# Nanobody edits at a loop-rich site on a bacterial transporter

An arginine stood out at this site on a bacterial transporter: it sat on a strand, while the rest of the site was made of loops rich in glycine, proline and charged residues. Every structure and binding outcome described here was computed, and none was measured.

Target sequence: MRPRFRACITAALACAAALAPARGLAGPPYTTDDPEPVPFRHWEVYLATADQWSHADGWGGTCPHLEVNYGAIPGVQLHLVAPLAWARPPGGPGRAGPGDTELGAKWRFLDEGTRRPQVGVFPLVELPTGDDRRGLGAGRAQVFLPVWVQKSLGAWTTYGGGGYWLSPGAGNRNWWLVGWQAQRRVADGVALGAEVFHSSAREIGGRGDTRFDVGAVLDLGALHHVLVSAGRALGSRAAQAYLAYQLTFGPGGGPEERAASGAPR

Starting nanobody (VHH) sequence: QVQLQESGGGLVQPGGSLRLSCAASGSIFKNALMGWYRQPPGKQREWVATISYDGKTEYADSVKGRFAISRDNAKNTVYLQMNDLKPEDTAVYYCNALKNGKSSWGQGTQVTVSS

In silico complex, binder last:
């Protein structure tokens, strides 16, 4: 095994499992996302590994997985993911190269009130910038159109929703993603959570896929965060994991919304 | 249901030749990295060859110079020409399509090299 590929495998083995390609479904460490944008003129930057395994497909994922979010106007977040993708089919050589760049904008159009949840949309596009000759990209633009809902209740936060992927290309189907997540602040700077999510068949002749994750968000002060999740499929031999370092910053020397009642995104 | 279908396997003498074919649905074949893998008796599946949609090929060291992969995009078919076959080439041969990090597999075709 080549030294560079051994280093990637070693890093992947440090994570328990991997998530589906294009973890550009923003919502780290979970696949289910939320409507809450980054505050105006603030930044979120993630450096992550998102990894997956299945009996059918072998190993794959994105490492490094760079994600950048910016509060461009009040209630609106701009979003970019730049991944280095990798894949190793069962018994095959490992391959690594650029994955598809993801761009998006999150818009919260209903703010949370005492009884009212917050609600937003988060259209995303995955651009065909990946190395599709080596099987690491889709070869065509893909578009995701979701609606997300969130409510906080004391130490608990819960969110979910779903959307529709427009997935052009030979062999592809347009597909639904739906999911629900709940989390609880269990100690100062520590939130634990879990999600269940379902994807409809993504390919002609394929199957839907239901998965769960458990995870944690660890705040190491106001600016630094560690995000982790791991889980598996309910109807197949597949598993996923995510590990990220997140940096948050903005005007006034730090994030304004690091309140004790909620974990960051 | 069946998206990749292999054919052309059989029994052959050492030194002989076989040509495997894999017919794919047009929905899978286009823009996929196509390949051949094999599983020898009692062993793990191993990679044999791949060909990108623009025709670039790669081979495992054990088959270089003896095997040739090709594709006919008009027919949605990938081929494996196997020459100078040896008993160690005995295996079930599988067609694979890799697209956006996900594999699709055929059912396999048996190749047996024996005197």
């Amino acid at each position: 095994m080549r030294p560079r590929f051994r280093a990637c495998i070693t890093a992947a083995l440090a994570c328990a499992a991997a998530l589906a390609p294009a973890r550009g479904l923003a919502g780290p460490p979970y696949t289910t996302d939320d409507p809450e944008p980054v505050p105006f003129r603030h930044w979120e930057v993630y450096l992550a590994t998102a990894d997956q395994w299945s009996h059918a497909d072998g190993w794959g994922g994105t490492c490094p997985h760079l994600e950048v979010n910016y509060g461009a106007i009040p209630g609106v977040q701009l979003h970019l993911v730049a991944p280095l993708a990798w894949a190793r089919p069962p018994g095959g050589p490992g391959r690594a190269g650029p994955g598809d760049t993801e761009l998006g904008a999150k818009w919260r159009f209903l703010d949370e009130g005492t009884r009212r949840p917050q609600v937003g949309v988060f259209p995303l596009v995955e651009l065909p910038t990946g190395d599709d000759r080596r099987g690491l990209g889709a070869g065509r633009a893909q578009v995701f159109l979701p609606v997300w809902v969130q409510k906080s209740l004391g130490a608990w936060t819960t969110y979910g929703g779903g959307g529709y992927w427009l997935s052009p290309g030979a062999g592809n189907r347009n597909w639904w993603l739906v999911g629900w997540q709940a989390q609880r602040r269990v100690a100062d700077g520590v939130a634990l959570g879990a999600e269940v999510f379902h994807s409809s068949a993504r390919e002609i002749g394929g199957r839907g896929d239901t998965r769960f994750d458990v995870g944690a968000v660890l705040d190491l002060g106001a600016l630094h965060h560690v995000l982790v999740s791991a889980g598996r499929a309910l109807g197949s031999r597949a598993a996923q994991a995510y590990l990220a370092y997140q940096l948050t910053f903005g005007p006034g020397g730090g994030p304004e919304e690091r309140a004790a009642s909620g974990a960051p995104r | 249901q069946v998206q990749l279908q292999e054919s052309g396997g059989g029994l052959v003498q050492p030194g002989g030749s076989l040509r495997l074919s894999c017919a794919a649905s047009g929905s899978i074949f286009k823009n996929a990295l196509m390949g051949w893998y094999r599983q020898p008796p009692g062993k793990q599946r191993e990679w044999v060859a791949t060909i990108s949609y623009d025709g670039k090929t790669e081979y495992a060291d054990s088959v270089k110079g003896r095997f040739a992969i090709s594709r006919d995009n008009a027919k949605n078919t990938v081929y494996l020409q196997m020459n100078d076959l040896k008993p160690e080439d005995t295996a079930v041969y599988y067609c694979n399509a890799l697209k956006n990090g996900k594999s699709s597999w055929g059912q396999g075709t048996q190749v047996t090299v024996s005197s």

Numbering runs sequentially along each chain and follows no antibody scheme. In the starting model, the binder's CDR2 met the target's arginines, with T50 and E58 engaging the strand residue R95 and D54 pairing with R133. CDR3 ran along the target loop from G135 to A138, and framework residues Y37, W47 and W105 covered the target's P90 to P93. Each variant was built on the working design, meaning the best one so far, and compared with it.

## S103→F

S103→F, in CDR3, was far inferior to the starting design by the score. The serine had made a backbone hydrogen bond with target D57, close to the target's P89 and P90. With phenylalanine, the binder could not be placed reliably, so its new contacts were unknown. The ring may have been too bulky beside a stiff proline loop. The edit was dropped.

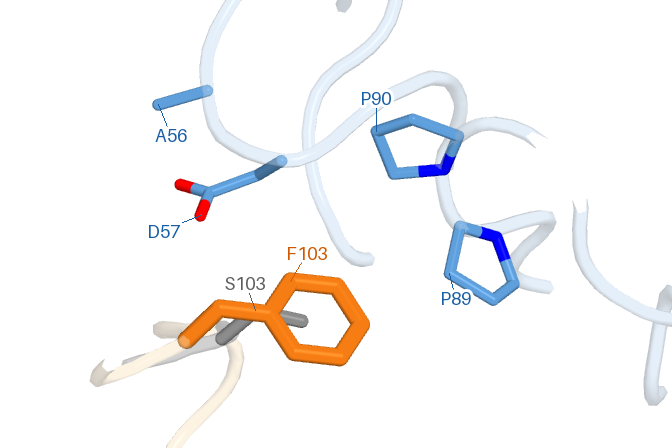
S103→F is shown beside target A56, D57, P89 and P90, with the old side chain in gray, the new one in orange and target residues in blue. Throughout, dashed lines are the polar contacts of just the one model drawn; the text goes by what most predictions agree on, which may be fewer bonds.

## G101→D

The CDR3 edit G101→D was expected to reduce affinity sharply. Binder G101 had been hydrogen-bonded to target G135, main chain to main chain, and the variant gave no dependable model of the complex. Such pairing draws two chains close together, which probably made this a costly place for a carboxylate that needs water or a polar partner. Glycine stayed.

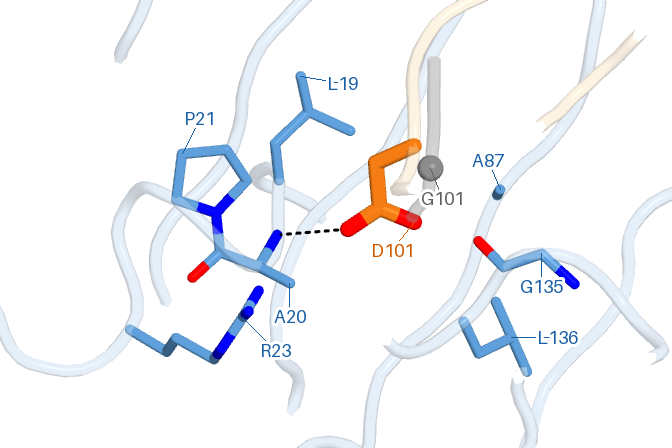
G101→D is shown with target residues including R23, A87, G135 and L136.

## L33→E

With L33→E in CDR1, the binder underperformed badly in silico. Leucine had rested against target R95 and R134. Although an acid might seem a natural partner for arginines, no trustworthy binding arrangement emerged. An arginine also offers a hydrocarbon stem and a flat face, and the leucine may have been covering those surfaces in a way glutamate could not. The starting design remained the working design.

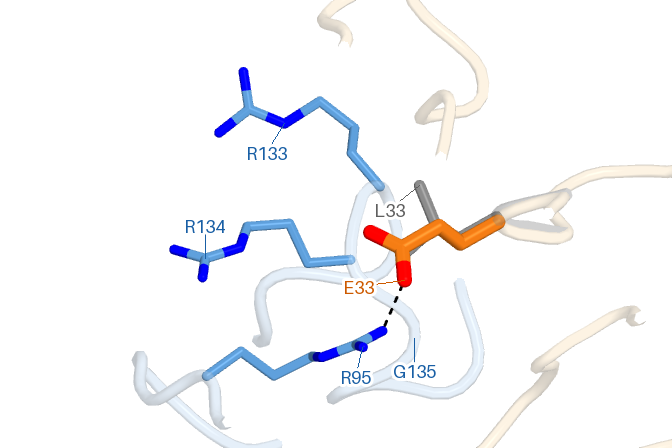
L33→E is shown near target R95, R133, R134 and G135.

## D54→N/L98→S/S103→T

The variant D54→N/L98→S/S103→T was expected to be a much weaker binder and was set aside. In CDR2, asparagine removed the charge behind the salt bridge to target R133. In CDR3, serine replaced a leucine that had lain against target G135, and threonine added a methyl group beside target D57. The modelled complex was too uncertain to read. Lost charge and lost packing were both plausible causes, but the edits could not be separated.

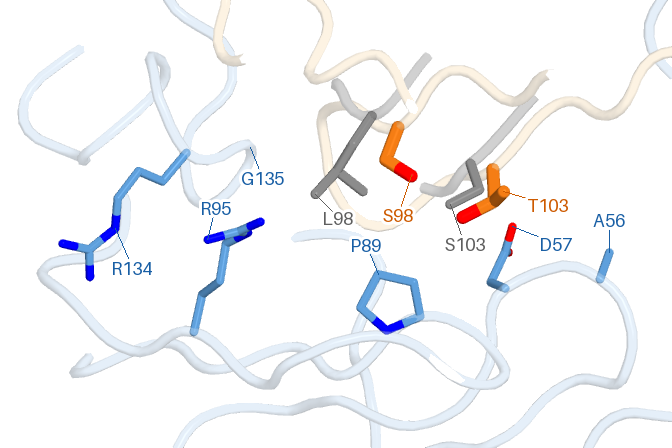
S103→T and L98→S are shown with target A56, D57, P89, R95, R134 and G135.

## N100→V/K102→H

By the score, the CDR3 pair N100→V/K102→H was greatly inferior. Binder N100 had paired its backbone with target G135 and G137, nestled against G137 and A138, and hydrogen-bonded to the A138 backbone. Binder K102 had leaned on target D57. No reliable placement showed what replaced these contacts. A branched, nonpolar valine might have disturbed the turn that presented the CDR3 backbone, though this variant isolated neither edit. It was discarded.

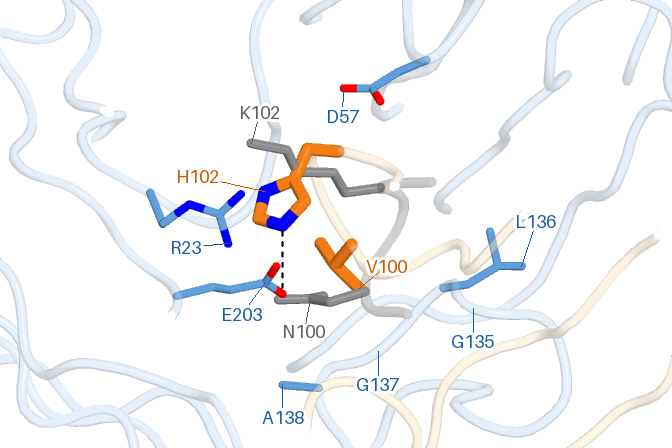
N100→V and K102→H are shown with target R23, D57, G135 to A138, and E203.

## K30→R/A32→S/S103→V

K30→R/A32→S/S103→V outperformed the starting design in silico and became the working design. Neither CDR1 position, 30 or 32, held a steady contact with the target before or after. In CDR3, V103 kept the backbone hydrogen bond to target D57 and added packing against D57 and P89, while binder K102 lost its close contact with D57.

Valine may have filled a space too small for phenylalanine. However, the CDR1 edits could have acted indirectly through loop shape, so the gain belonged to the group.

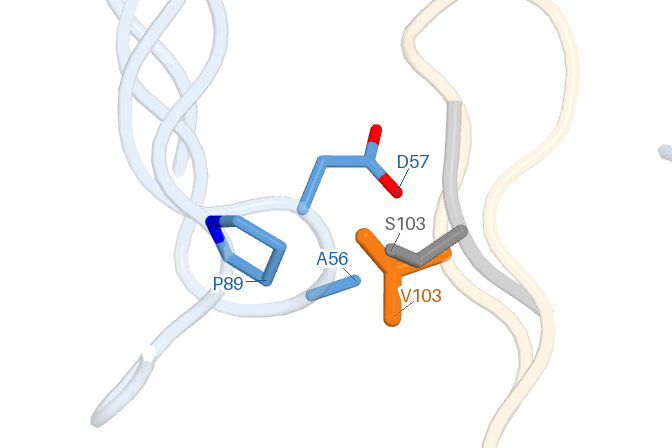
S103→V is shown beside target A56, D57 and P89.

## L33→F/S52→F/D54→M

Together, L33→F/S52→F/D54→M were expected to reduce affinity greatly relative to the new working design. Binder L33 had sat against target R95 and R134, while S52 and D54 in CDR2 only grazed R133 in that design's model. The variant could not be positioned with confidence. Adding aromatic rings and removing an acid may have crowded the arginine patch and left its charge less well balanced. None of these edits was kept.

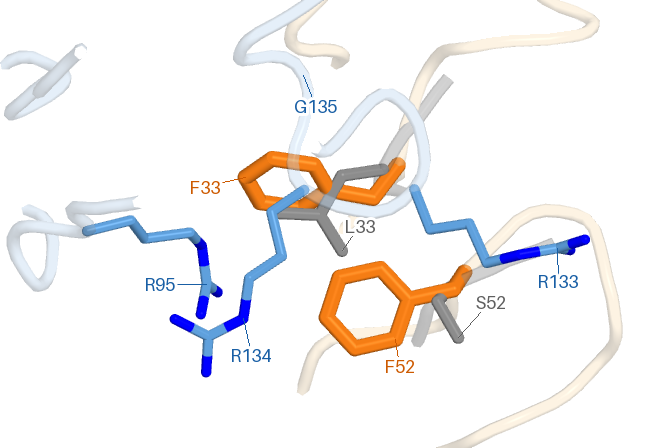
L33→F and S52→F are shown with target R95, R133, R134 and G135.

## S27→T/S52→R/G101→S

S27→T/S52→R/G101→S, with an edit in each CDR, was inferior by the score and was not carried forward. Binder T27 touched target G171 as well as A170, which serine had already contacted, and S101 preserved the backbone bond to target G135. R52, however, brought a positive charge close to target R133. Elsewhere, binder N100 gained a backbone bond with target G137, and binder Y37 lost contact with target G91. Charge repulsion was the most evident liability, though its share of the decline was unknown.

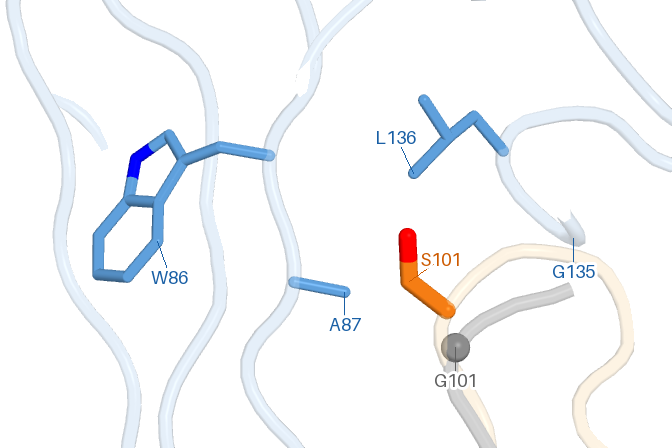
G101→S is shown with target W86, A87, G135 and L136.

## D54→L/L98→I/V103→P

In silico, D54→L/L98→I/V103→P underperformed by a wide margin. Binder V103 had made a backbone hydrogen bond to target D57, L98 had covered target G135, and D54 had lain at the edge of target R133. Proline lacks a backbone NH and restricts the chain, so it could have broken the bond to D57. With no credible model of the complex and other edits present, that remained an inference. The working design was unchanged.

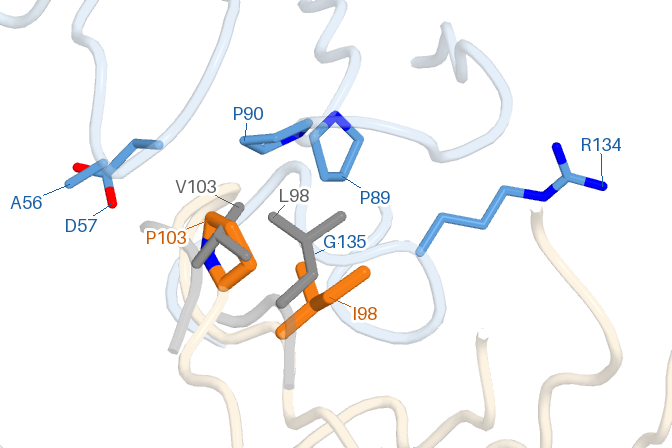
V103→P and L98→I are shown with target A56, D57, P89, P90, R134 and G135.

## T50→L/V103→N

T50→L/V103→N was expected to give a far weaker binder. Leucine took away the CDR2 hydroxyl available for hydrogen bonding to target R95, and asparagine put a polar amide where valine had fitted against target D57 and P89. Either change might have mattered, and the prediction settled on no clear binding geometry that could distinguish them. Both were dropped.

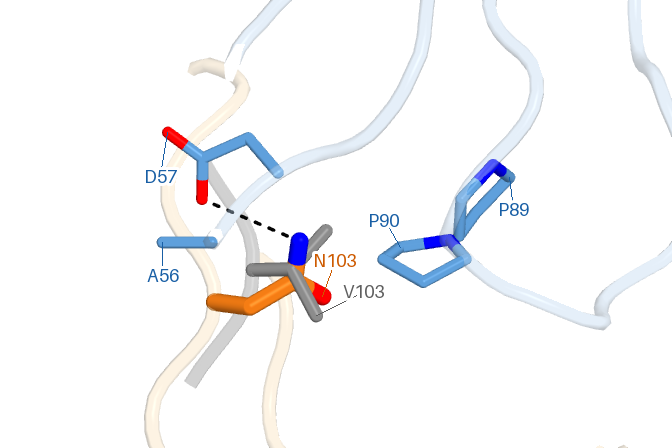
V103→N is shown beside target A56, D57, P89 and P90.

## D54→E

The conservative edit D54→E underperformed the working design in silico. Where aspartate had only brushed target R133, the longer glutamate lay against it and formed a salt bridge. Binder N31 also gained a hydrogen bond to target D132, and binder L98 reached target A87. Against these gains, framework W47 lost its backbone hydrogen bond with target G91.

The longer side chain may have shifted the binder at the expense of that framework anchor. The added contacts did not amount to a better design, and aspartate stayed.

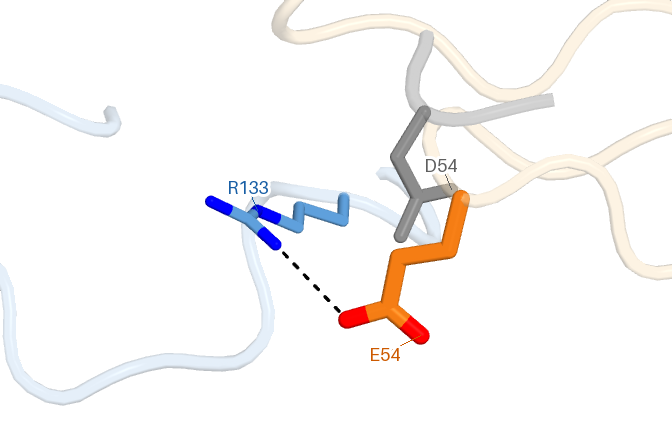
D54→E is shown with target R133.

## D54→S

At the same position, D54→S was far inferior by the score and was rejected. The variant had no dependable placement, and aspartate's faint contact with target R133 did not explain so large a fall. Because glutamate had cost less than serine, negative charge near the target's arginines may have mattered even without a steady salt bridge.

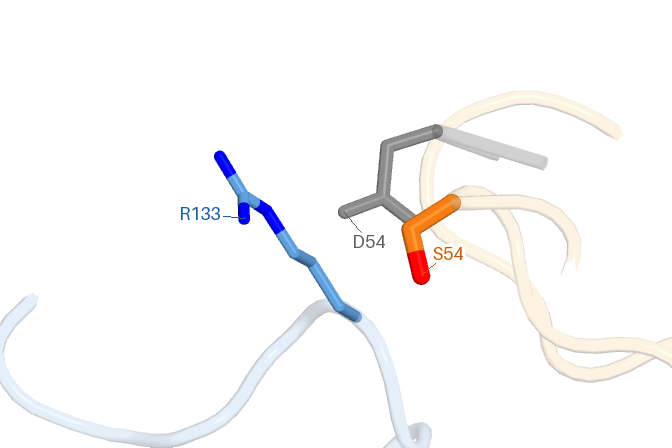
D54→S is shown with target R133.

## L33→I

L33→I was expected to reduce affinity severely. Isoleucine matches leucine in size and hydrophobicity but branches closer to the backbone, and with it the prediction no longer gave a reliable complex. Taken with the glutamate result, this suggested that the contact with target R95 and R134 depended on leucine's shape as well as its nonpolar character. Leucine was retained.

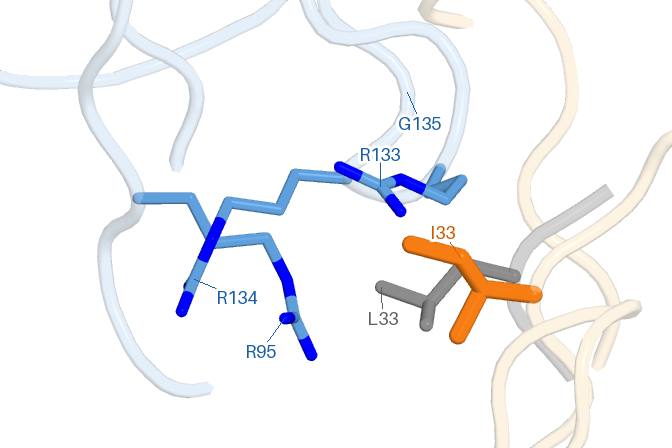
L33→I is shown near target R95, R133, R134 and G135.

## E58→Q/L98→T/N100→W

The combination E58→Q/L98→T/N100→W heavily underperformed in silico. Glutamine neutralized the CDR2 acid that had formed a salt bridge with target R95. In CDR3, threonine shortened the side chain lying over target G135, and tryptophan put a large ring where N100 had fitted closely against target G137 and A138. Each was a plausible cost, but the variant's position on the target was too uncertain to show which applied. The working design stood.

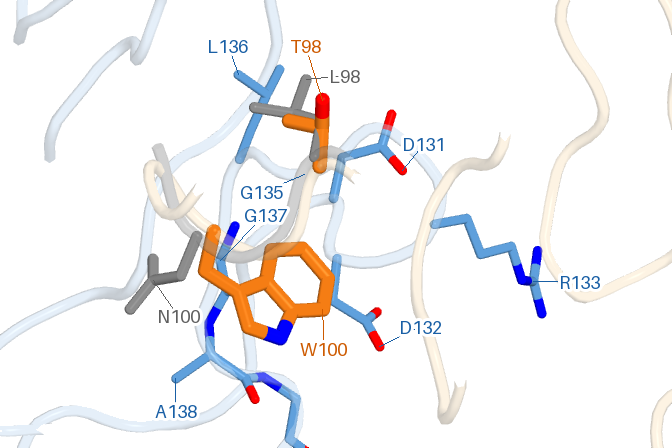
N100→W and L98→T are shown with the variant laid onto the earlier design's pose, near target residues including D132, R133 and G135 to G139.

## L33→E/D54→Y/K99→L

A binder carrying L33→E/D54→Y/K99→L was expected to be much weaker, and it was not kept. L33→E had already been damaging alone, beside target R95 and R134. Tyrosine removed the acid near target R133, and leucine replaced a CDR3 lysine that had hydrogen-bonded to the backbone of target A170. No convincing complex was predicted. Since the position 33 edit might have sufficed, the variant said little about the others.

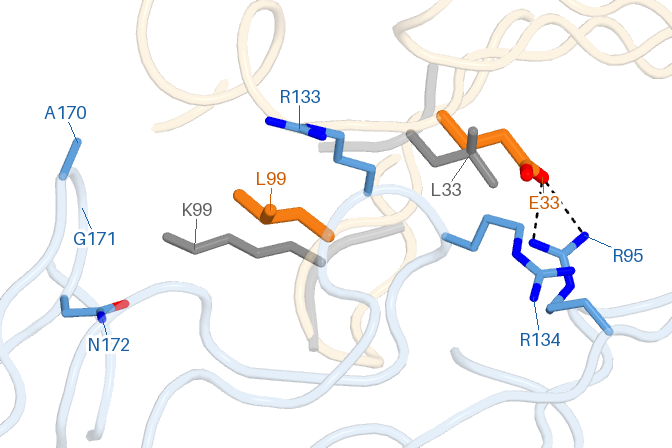
L33→E and K99→L are shown with target R95, R133, R134, A170, G171 and N172.

## K102→H/V103→S

K102→H/V103→S was superior by the score and became the working design. Lysine had made only glancing contact with target D57 and E203, whereas histidine settled against D57 and hydrogen-bonded to it. Position 103 returned to serine, keeping the backbone bond to D57 but giving up valine's packing. Binder N100 gained a backbone bond with target G137, and binder Y37 lost contact with target G91.

Histidine's compact, hydrogen-bonding ring plausibly suited the aspartate, although the edits were not tested apart. K102→H had also appeared in the poor variant with N100→V, which cast more suspicion on that valine, allowing for the different background.

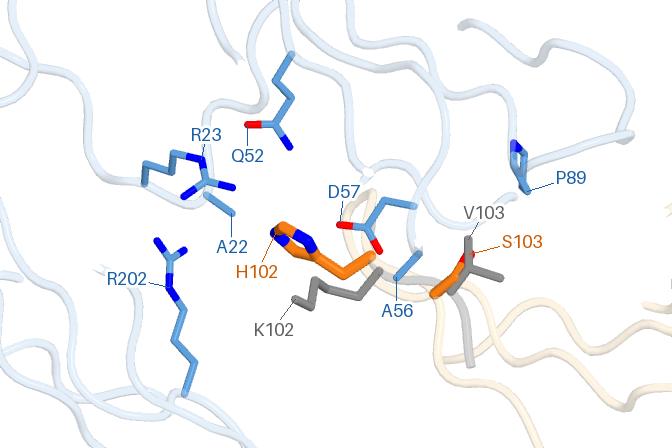
V103→S and K102→H are shown with target residues including A56, D57, P89 and R202.

## S104→K

S104→K, in CDR3, was expected to enhance affinity and was carried forward. Serine had scarcely reached target E203, while the longer, positively charged lysine formed a salt bridge with it. Binder Y37 regained contact with target G91, and binder Y53 gained a hydrogen bond to target D132. Hydrogen bonds from binder Q3 to the target I204 backbone and from binder K99 to target N172 were lost. The gain belonged to this single edit, most likely through the new charge pair.

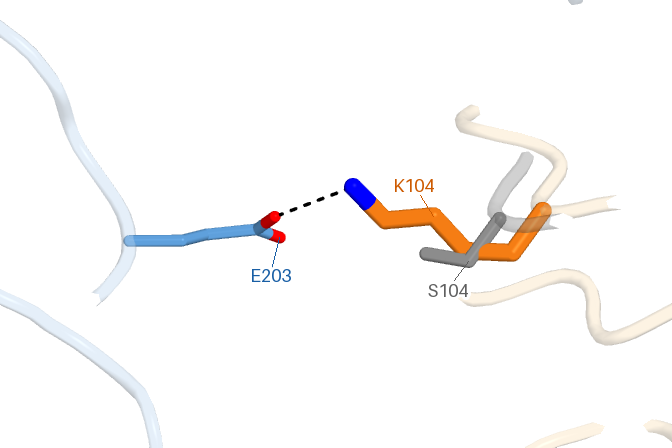
S104→K is shown with target E203.

## The resulting design: K30→R/A32→S/K102→H/S104→K

The best design overall carried K30→R/A32→S/K102→H/S104→K. It was far superior to the start by the score, and its interface was predicted with confidence.

Final sequence: QVQLQESGGGLVQPGGSLRLSCAASGSIFRNSLMGWYRQPPGKQREWVATISYDGKTEYADSVKGRFAISRDNAKNTVYLQMNDLKPEDTAVYYCNALKNGHSKWGQGTQVTVSS

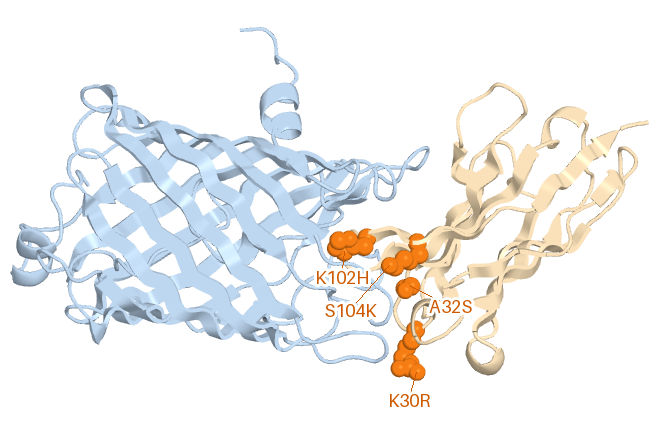
The whole final complex is shown with the target in pale blue, the binder in pale orange and the side chains that differ from the start as orange spheres.

## What the predictions favored at this site

Around the target's arginines, the predictions favored a well-fitted hydrophobic side chain with acids nearby. Binder L33 lay against target R95 and R134, and neither isoleucine nor glutamate could replace it. Aspartate was the best residue tried at binder position 54, and it formed a salt bridge with target R133 in the final model. Binder T50 and E58 held target R95, though they were edited only in combinations. Removing acids or adding bulk or positive charge here accompanied poorer outcomes.

Along the target's G135 to A138 loop, the models favored close backbone pairing through binder N100 and G101, with L98 packed alongside. Aspartate at 101 was clearly disfavored, and branched or bulky residues at 100 were suspect. Further along CDR3, the preferred arrangement was histidine at 102 against target D57, a small residue such as serine or valine at 103, and lysine at 104 opposite target E203. Phenylalanine at 103 was one to avoid, as probably was proline.

The aromatic binder residues Y37, W47 and W105 covered the target's proline and glycine loop, and Y53 met target D132 and R133. These were never edited, so the case for keeping them rested on their modelled contacts alone.